The target was a bacterial addiction module killer protein.

Target sequence: MDKRVEVIEALDVYGNSPYQEWFDSLDAVTAARVVVYVERVIQGNHSNVAPIGAGLSEIKMDFGPGHRVYFGTRGKNLMILLGGSGKNGQSKAIASAKRLWKEYMATAKVSRKSK

Starting nanobody, numbered sequentially along the chain: EVQLVESGGGLVQPGGSLTLSCAASGFLSGIHVMAWYRQAPGKKRELVAGIRNMNMDSYMDSVKGRFTISRDNAKNSVYLQMNSLRAEDTAVYYCAAYTRPDGTMELYWGQGTLVTVSS

This is the structural model for those sequences.
């Protein structure tokens, strides 16, 4: 592997991370497992990754109530965490992730022009 | 950067007890979760127990009721009390820390400490 994927959390217009808010609601064992699943994706293991539309993906986690992490990517080297959910609340969390991604991409277009 | 150093491993008889320690140093702000993992020979590394800043500890079923994780913030240390040890608990035990500096995800591992449960 020539280059490690950087992982960041997208912030909304108020500076809050929806991923972090969800992550902070998890018990410690669940939180630790989520981090390991995200690390697998960073290392190129996409066996638990599926598309959710709008160019975004979810990580499906085979434990507990079926946790999901929602993310987008920028090129090969940047993974942007957008949110998470259990099996309850998936529709809301996906909608929020898509809205956050749109906001993130709009900011990235502006930054790209200033470089 | 966070550095994690495990200690307390050793040889113990079935039914015995050990306490593992994990000392954290370096840039300690932003640690959200600390956890113990273990890896037996020829097996994948598996989660054992975790602890959060709000005294929320939790355990995998295989160790529940036998292992207790705890945190001493004054010493920047996490402990794993292991009771009623079984041969299946033989493994290298690793401490892990998840930190979130400036909205990034960072996962750190210690070097591991060997626990052998054998008569």
């Amino acid at each position: 592997m020539d280059k490690r994927v950087e992982v960041i959390e997208a912030l909304d217009v108020y500076g809050n991370s929806p991923y972090q808010e969800w992550f902070d609601s998890l018990d410690a064992v669940t939180a630790a497992r989520v981090v390991v699943y995200v690390e697998r994706v960073i290392q190129g293991n996409h066996s638990n990754v599926a598309p959710i539309g709008a160019g975004l993906s979810e990580i499906k986690m085979d434990f507990g109530p079926g946790h999901r992490v929602y993310f987008g990517t920028r090129g090969k080297n940047l993974m942007i965490l957008l949110g998470g959910s259990g099996k309850n609340g998936q529709s809301k969390a996906i909608a929020s992730a898509k809205r956050l991604w749109k906001e993130y991409m709009a900011t990235a277009k502006v930054s790209r022009k200033s470089k | 950067e966070v550095q994690l150093v495990e200690s307390g491993g050793g040889l113990v008889q079935p039914g015995g007890s050990l306490t593992l320690s994990c000392a954290a140093s370096g840039f300690l702000s932003g640690i959200h979760v600390m956890a113990w993992y273990r890896q037996a020979p020829g097996k994948k590394r598996e989660l054992v127990a975790g602890i959060r800043n709000m005294n929320m500890d939790s355990y995998m079923d295989s160790v529940k009721g036998r292992f207790t994780i705890s945190r001493d913030n004054a010493k920047n240390s996490v402990y794993l009390q292991m009771n009623s040890l079984r041969a299946e608990d033989t493994a290298v035990y690793y401490c892990a820390a998840y930190t979130r500096p400036d909205g990034t995800m960072e996962l750190y591992w210690g070097q591991g400490t060997l626990v052998t449960v054998s008569s």

Structures and outcomes alike came from computational prediction, not from an assay.

With Y59L, the predicted interface was about as good as that of the parent, meaning the best design so far. Binder position 59 in CDR2 only grazed target V29 as either tyrosine or leucine, so the ring probably contributed little. The starting design remained the parent.

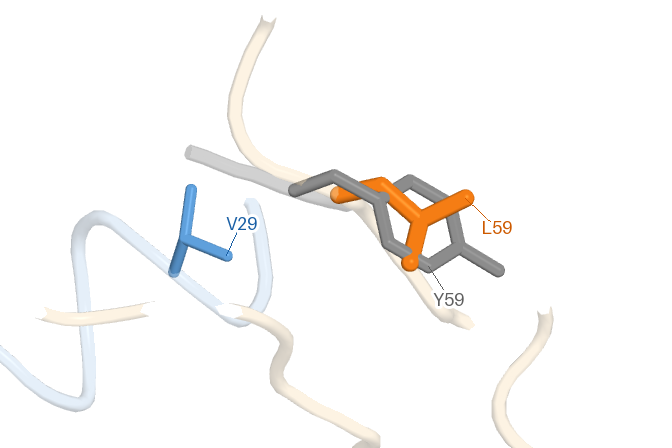
Y59L beside target V29, with the old side chain in gray, the new one in orange and the target in blue. Dashes in these pictures mark polar contacts in a single prediction; the text counts only contacts that most of the models share.

As for R52H, S58Y and Y98G together, the binder ended up with weaker predicted binding. In the parent's CDR2, R52 formed a salt bridge with target D24 and hydrogen-bonded to the backbone of target F23 and L26, while S58 bonded to the backbone of target A28 and V29. Histidine lacks arginine's reach, tyrosine may have crowded the serine site, and glycine removed a CDR3 ring that rested on target F23 and V35. The candidate could not be placed reliably, so these explanations remained inferences.

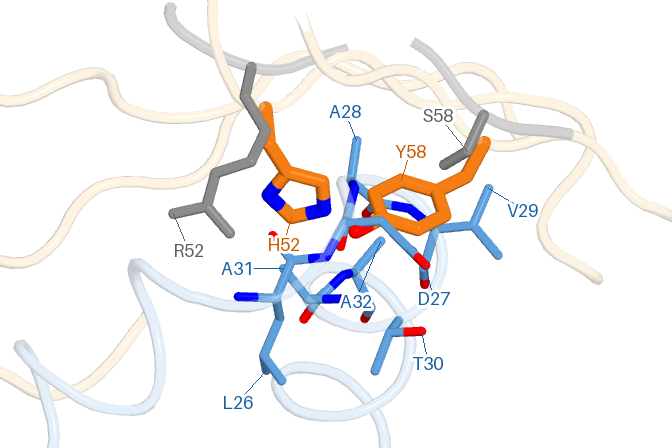
R52H and S58Y laid onto the parent's pose, with target residues L26 through A32.

Predicted affinity was compromised by Y98V alone. Binder Y98 had both packed against target F23 and V35 and hydrogen-bonded to target E9. No dependable pose emerged, but valine has no hydroxyl and was probably too short to fill the same space.

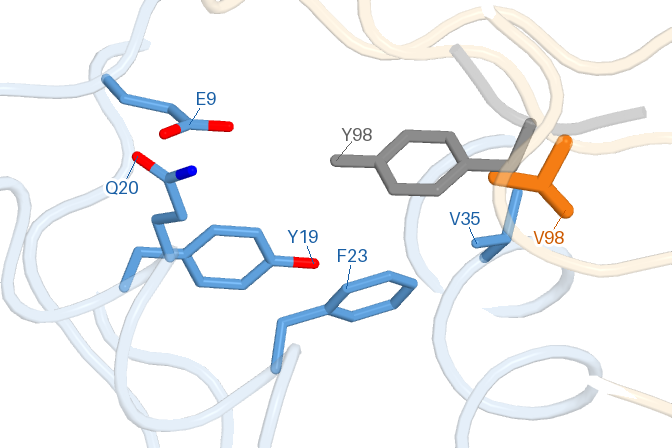
Y98V with target E9, Y19, Q20, F23 and V35.

When introduced together, I51V, Y98L and R100Q impaired predicted binding. Binder I51 had only brushed target A28, whereas R100 in CDR3 made a salt bridge to target E9 and a hydrogen bond to target Q20. Losing that charge along with the ring at 98 plausibly weakened the patch, although the pose was uncertain and the effects could not be separated.

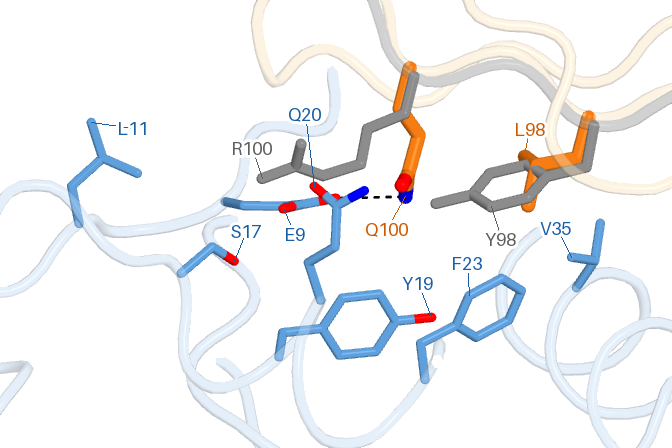
R100Q and Y98L with nearby target residues, including E9, Q20, F23 and V35.

The modelled interface for T104L was likely on a par with the parent's. This CDR3 threonine had skimmed the target strand at E6, V7 and I8, and leucine packed against target E6. Binder Y98 traded contact with target F23 for A32, binder R100 lost its packing on target E9, and binder M105 lost its backbone hydrogen bond to target V7. The changes may have offset each other, and the substitution was not kept.

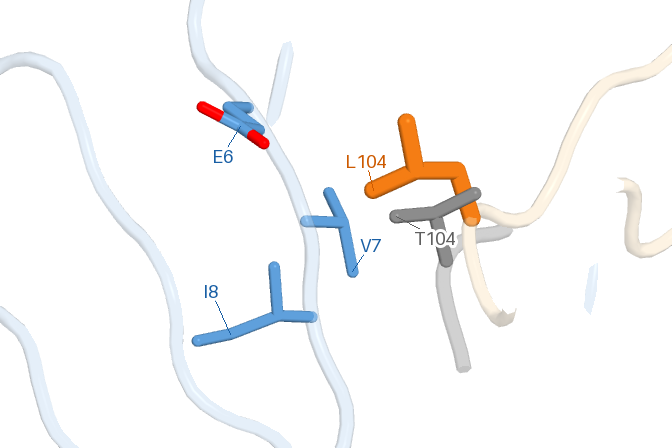
T104L beside target E6, V7 and I8.

With Y98L alone, the binder was predicted to bind worse, and its placement was unreliable. Leucine is larger than valine, yet it too failed to replace tyrosine against target F23, V35 and E9. Hydrophobicity was apparently not enough without the flat ring, the hydroxyl or both.

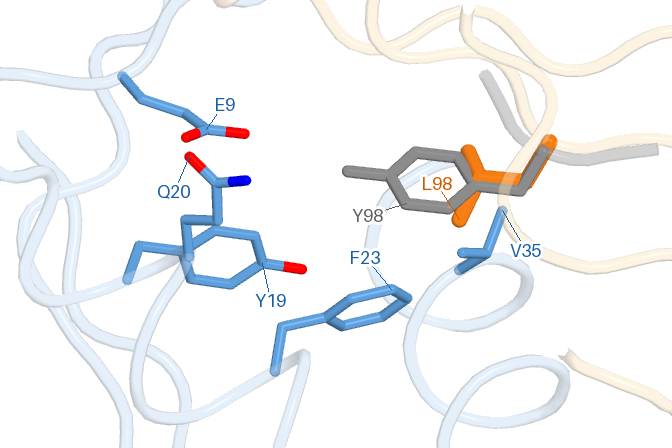
Y98L with target E9, Y19, Q20, F23 and V35.

Expected affinity fell for G50S, S58M and G103K. In the parent, G50 lay close to target A28 and V29, S58 hydrogen-bonded to their backbone, and G103 paired backbone to backbone with target E9. Each substitution added bulk where the chains came close, so crowding was a reasonable guess, but there was no trustworthy pose to check it against.

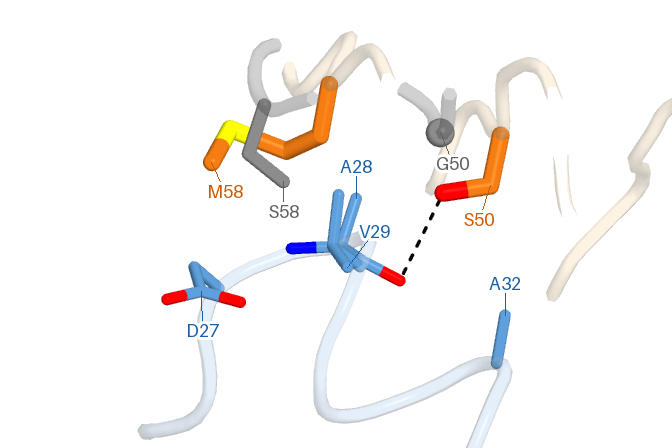
S58M and G50S with target D27, A28, V29 and A32.

Introducing M105W greatly improved predicted binding. This CDR3 methionine had packed against target V7, V35 and V38. Tryptophan kept those contacts, reached target I42 and hydrogen-bonded to target E39. The broad indole probably filled the hydrophobic surface between strand and helix more completely, outweighing the loss of the backbone bond to target V7 and of binder R100's contacts with target Q20. This candidate became the parent.

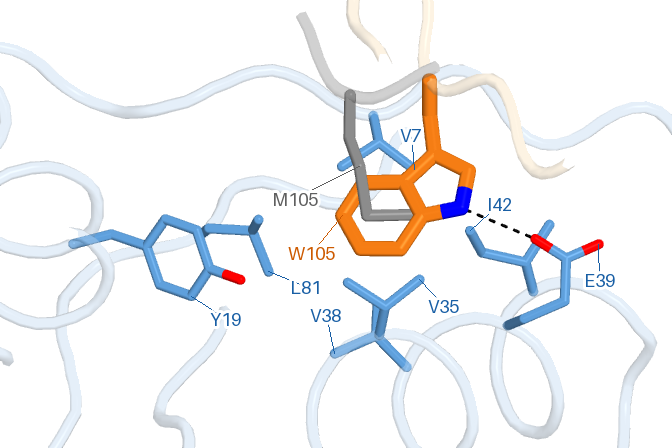
M105W among target V7, Y19, V35, V38, E39, I42 and L81.

The computed interface for R100Y with W105R was far worse than the new parent's. Tyrosine could not keep the salt bridge to target E9, and arginine put a charge where the indole had met target V7, V35, V38 and I42. Either could have been costly, and the model found no convincing pose.

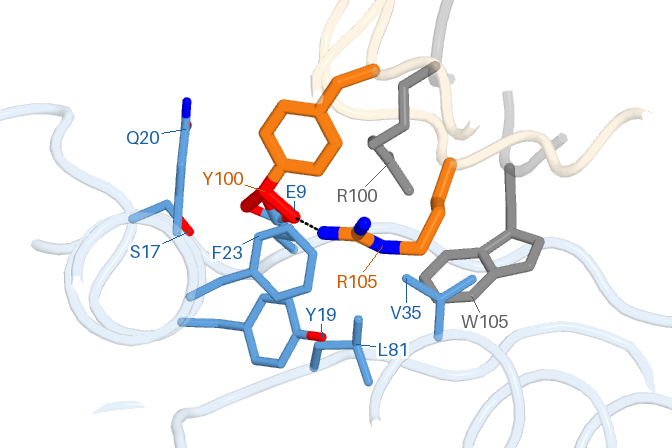
W105R and R100Y with target residues including E9, Y19, Q20, V35 and L81.

As for V33T with R100L, predicted binding ended up much weaker. Binder V33 in CDR1 had rested against target F23 and A32, so threonine brought a hydroxyl to a nonpolar contact. Leucine meanwhile removed the charge that paired with target E9. Both seemed poor chemical matches, though the complex could not be modelled with confidence.

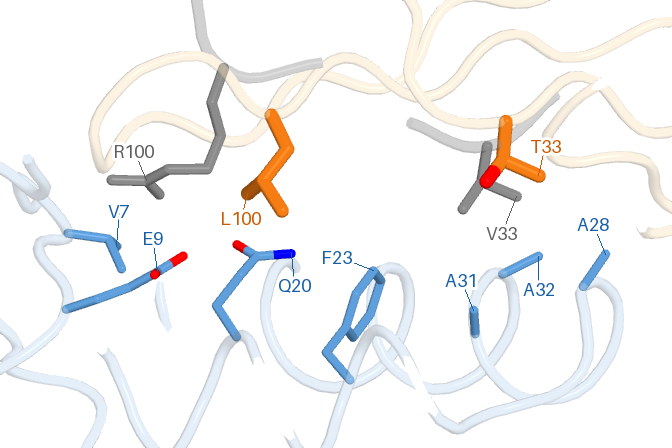
R100L and V33T with target residues including E9, Q20, F23 and A32.

Predicted affinity was severely compromised by Y59L, Y98F and R100K. Locally, little changed: binder L59 still grazed target V29, F98 packed against target F23 and V35, and K100 kept the salt bridge to target E9 while adding a hydrogen bond to target Q20. Binder W105, however, lost its bond to target E39 and its contact with I42, gaining target Y19 and the V7 backbone instead. That shift may have mattered, but the contacts did not fully explain so large a drop.

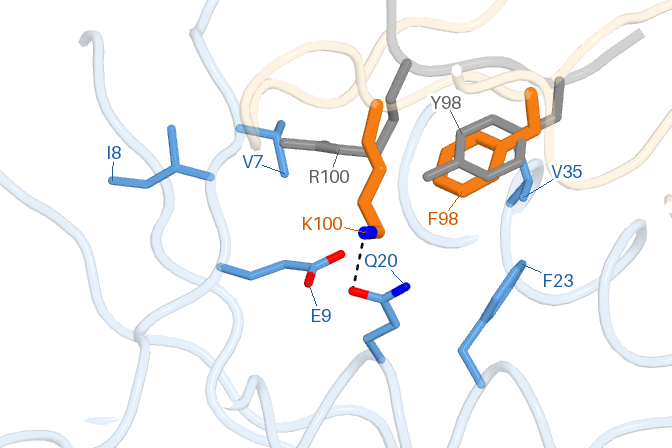
R100K and Y98F with target V7, I8, E9, Q20, F23 and V35.

When introduced together, M54G and G103E improved predicted binding. Binder position 54 in CDR2 had no stable contact before or after. G103 had only brushed target V7 in this parent, whereas E103 paired with the backbone of target E9 and packed against target E9 and L11. Binder R100 regained target Q20, and binder W105 recovered its backbone bond to target V7 while losing its hydrogen bond to target E39. Better seating of CDR3 along the strand was a plausible cause, although M54G could have contributed indirectly. Both were carried forward.

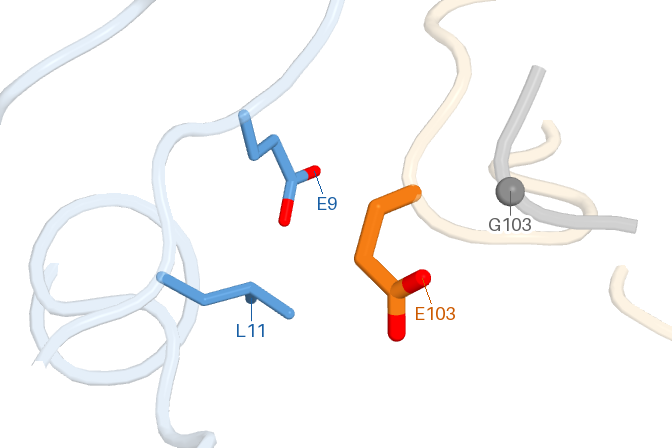
G103E beside target E9 and L11, with the old binder laid onto the new pose.

The predicted interface for H32D, M56T and T104V was likely better than the parent's. Binder H32 in CDR1 had made only glancing contact with target Q20 and D24. Aspartate hydrogen-bonded to that glutamine, though it also sat near the like charge of target D24. Binder positions 56 and 104 remained marginal, beside target A28 and the target strand respectively. The new bond may have outweighed the repulsion, but no substitution was tested alone, and all three were kept.

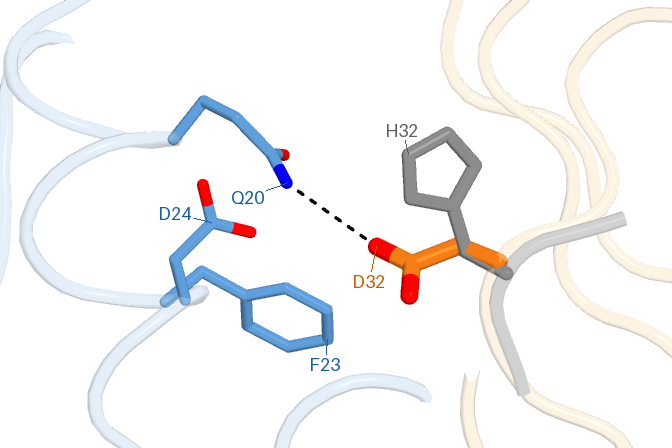
H32D with target Q20, F23 and D24.

With Y98V, R100Y and W105R, the binder was expected to bind far worse. This candidate gave up the ring against target F23 and V35, the salt bridge to target E9, and an indole whose contacts by then extended to target L81. It had no reliable pose, and the result agreed with the earlier losses involving these substitutions.

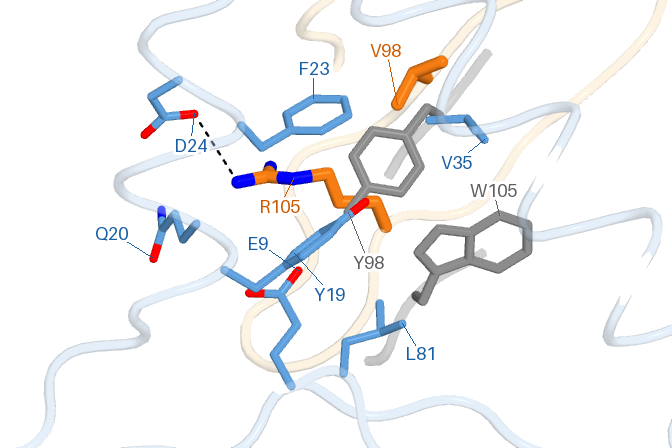
W105R and Y98V with target residues including E9, Y19, F23, V35 and L81.

Computed affinity dropped sharply for E103G, W105Y and L107E. Glycine lost the backbone pairing with target E9 and the packing against target L11. Tyrosine hydrogen-bonded to target Y19 but, of tryptophan's broad patch, covered only target V35 and V38. Binder L107 had packed against target V35 and E39, whereas glutamate merely grazed target V36, perhaps repelled by the acidic E39. Binder D32, V33 and Y37 also lost contacts, suggesting that the disturbance spread beyond CDR3.

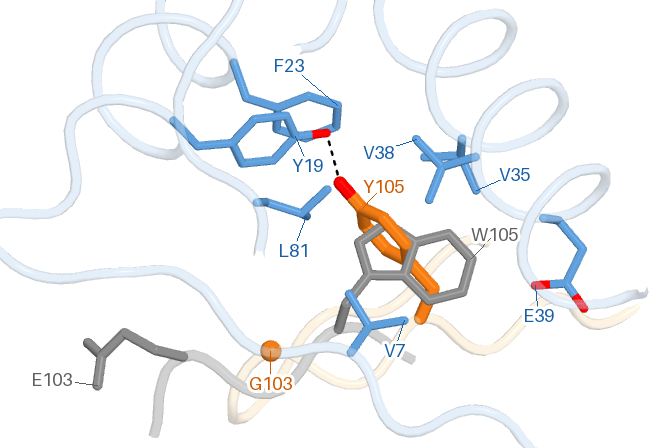
W105Y and E103G with target residues including V7, Y19, V35, V38 and E39.

On its own, V33L impaired predicted binding. Valine had packed against target F23 and A32, while leucine left F23 and touched target A28, A31, A32 and V35. Binder R100 gained packing on target E9, but binder D32 lost its hydrogen bond to target Q20. The longer side chain may have nudged CDR1 out of position, so touching more residues did not mean fitting better.

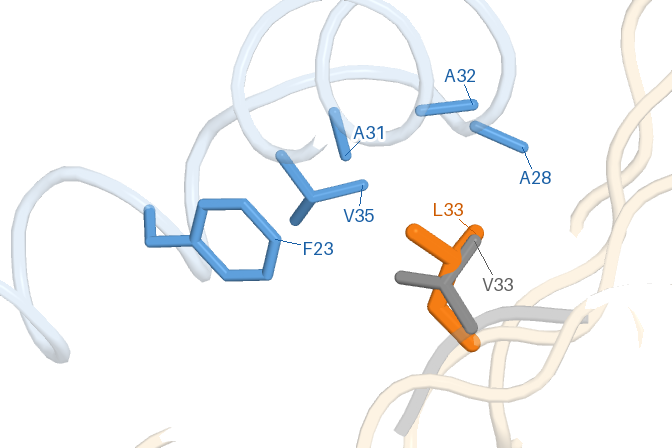
V33L with target F23, A28, A31, A32 and V35.

The modelled interface for N53R was likely better than the parent's. Neither asparagine nor arginine held a persistent target contact from this CDR2 position, so the contacts did not explain the gain. An effect on loop shape or longer-range electrostatics was possible. The substitution was kept.

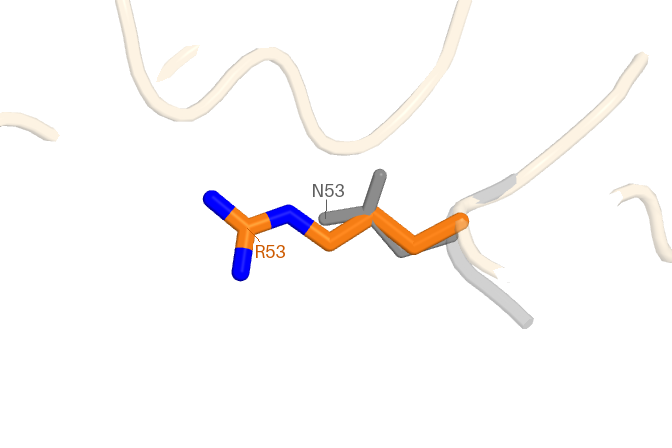
N53R, with no target residue close enough to be drawn.

The best design overall carried H32D, N53R, M54G, M56T, G103E, T104V and M105W. Its predicted binding was far better than that of the starting design, and its interface was modelled with confidence.

Final sequence: EVQLVESGGGLVQPGGSLTLSCAASGFLSGIDVMAWYRQAPGKKRELVAGIRRGNTDSYMDSVKGRFTISRDNAKNSVYLQMNSLRAEDTAVYYCAAYTRPDEVWELYWGQGTLVTVSS

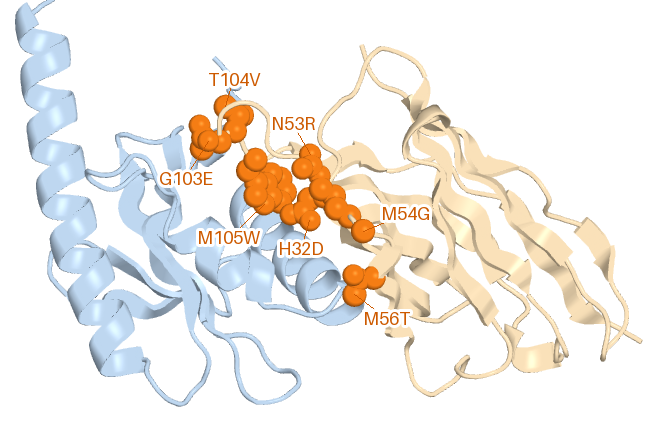
The final complex, with the target in pale blue, the binder in pale orange and the side chains that differ from the start as orange spheres.

The predictions favored a binder that covered the target's hydrophobic helical face and paired CDR3 with the adjacent strand. The clearest preferences were tryptophan at binder 105, against target V7, V35, V38 and I42, and tyrosine at binder 98 and a compact valine at 33, both against target F23. Evidence from combined substitutions also supported arginine at 100 for target E9 and Q20, glutamate at 103 along the strand, leucine at 107 against target V35, and aspartate at 32 for target Q20. In CDR2, it supported a long, positive R52 for target D24 and a small, polar S58 for the target backbone. Arginine at binder 53 was favored without a clear structural reason, while positions 59 and 104 tolerated change.

The predictions argued against aliphatic replacements at binder 98 and extra length at 33. Less directly, they argued against a charged or smaller residue at 105, an acid at 107, bulk at 58, and replacing R100, since even the conservative-looking candidate with F98 and K100 fared much worse.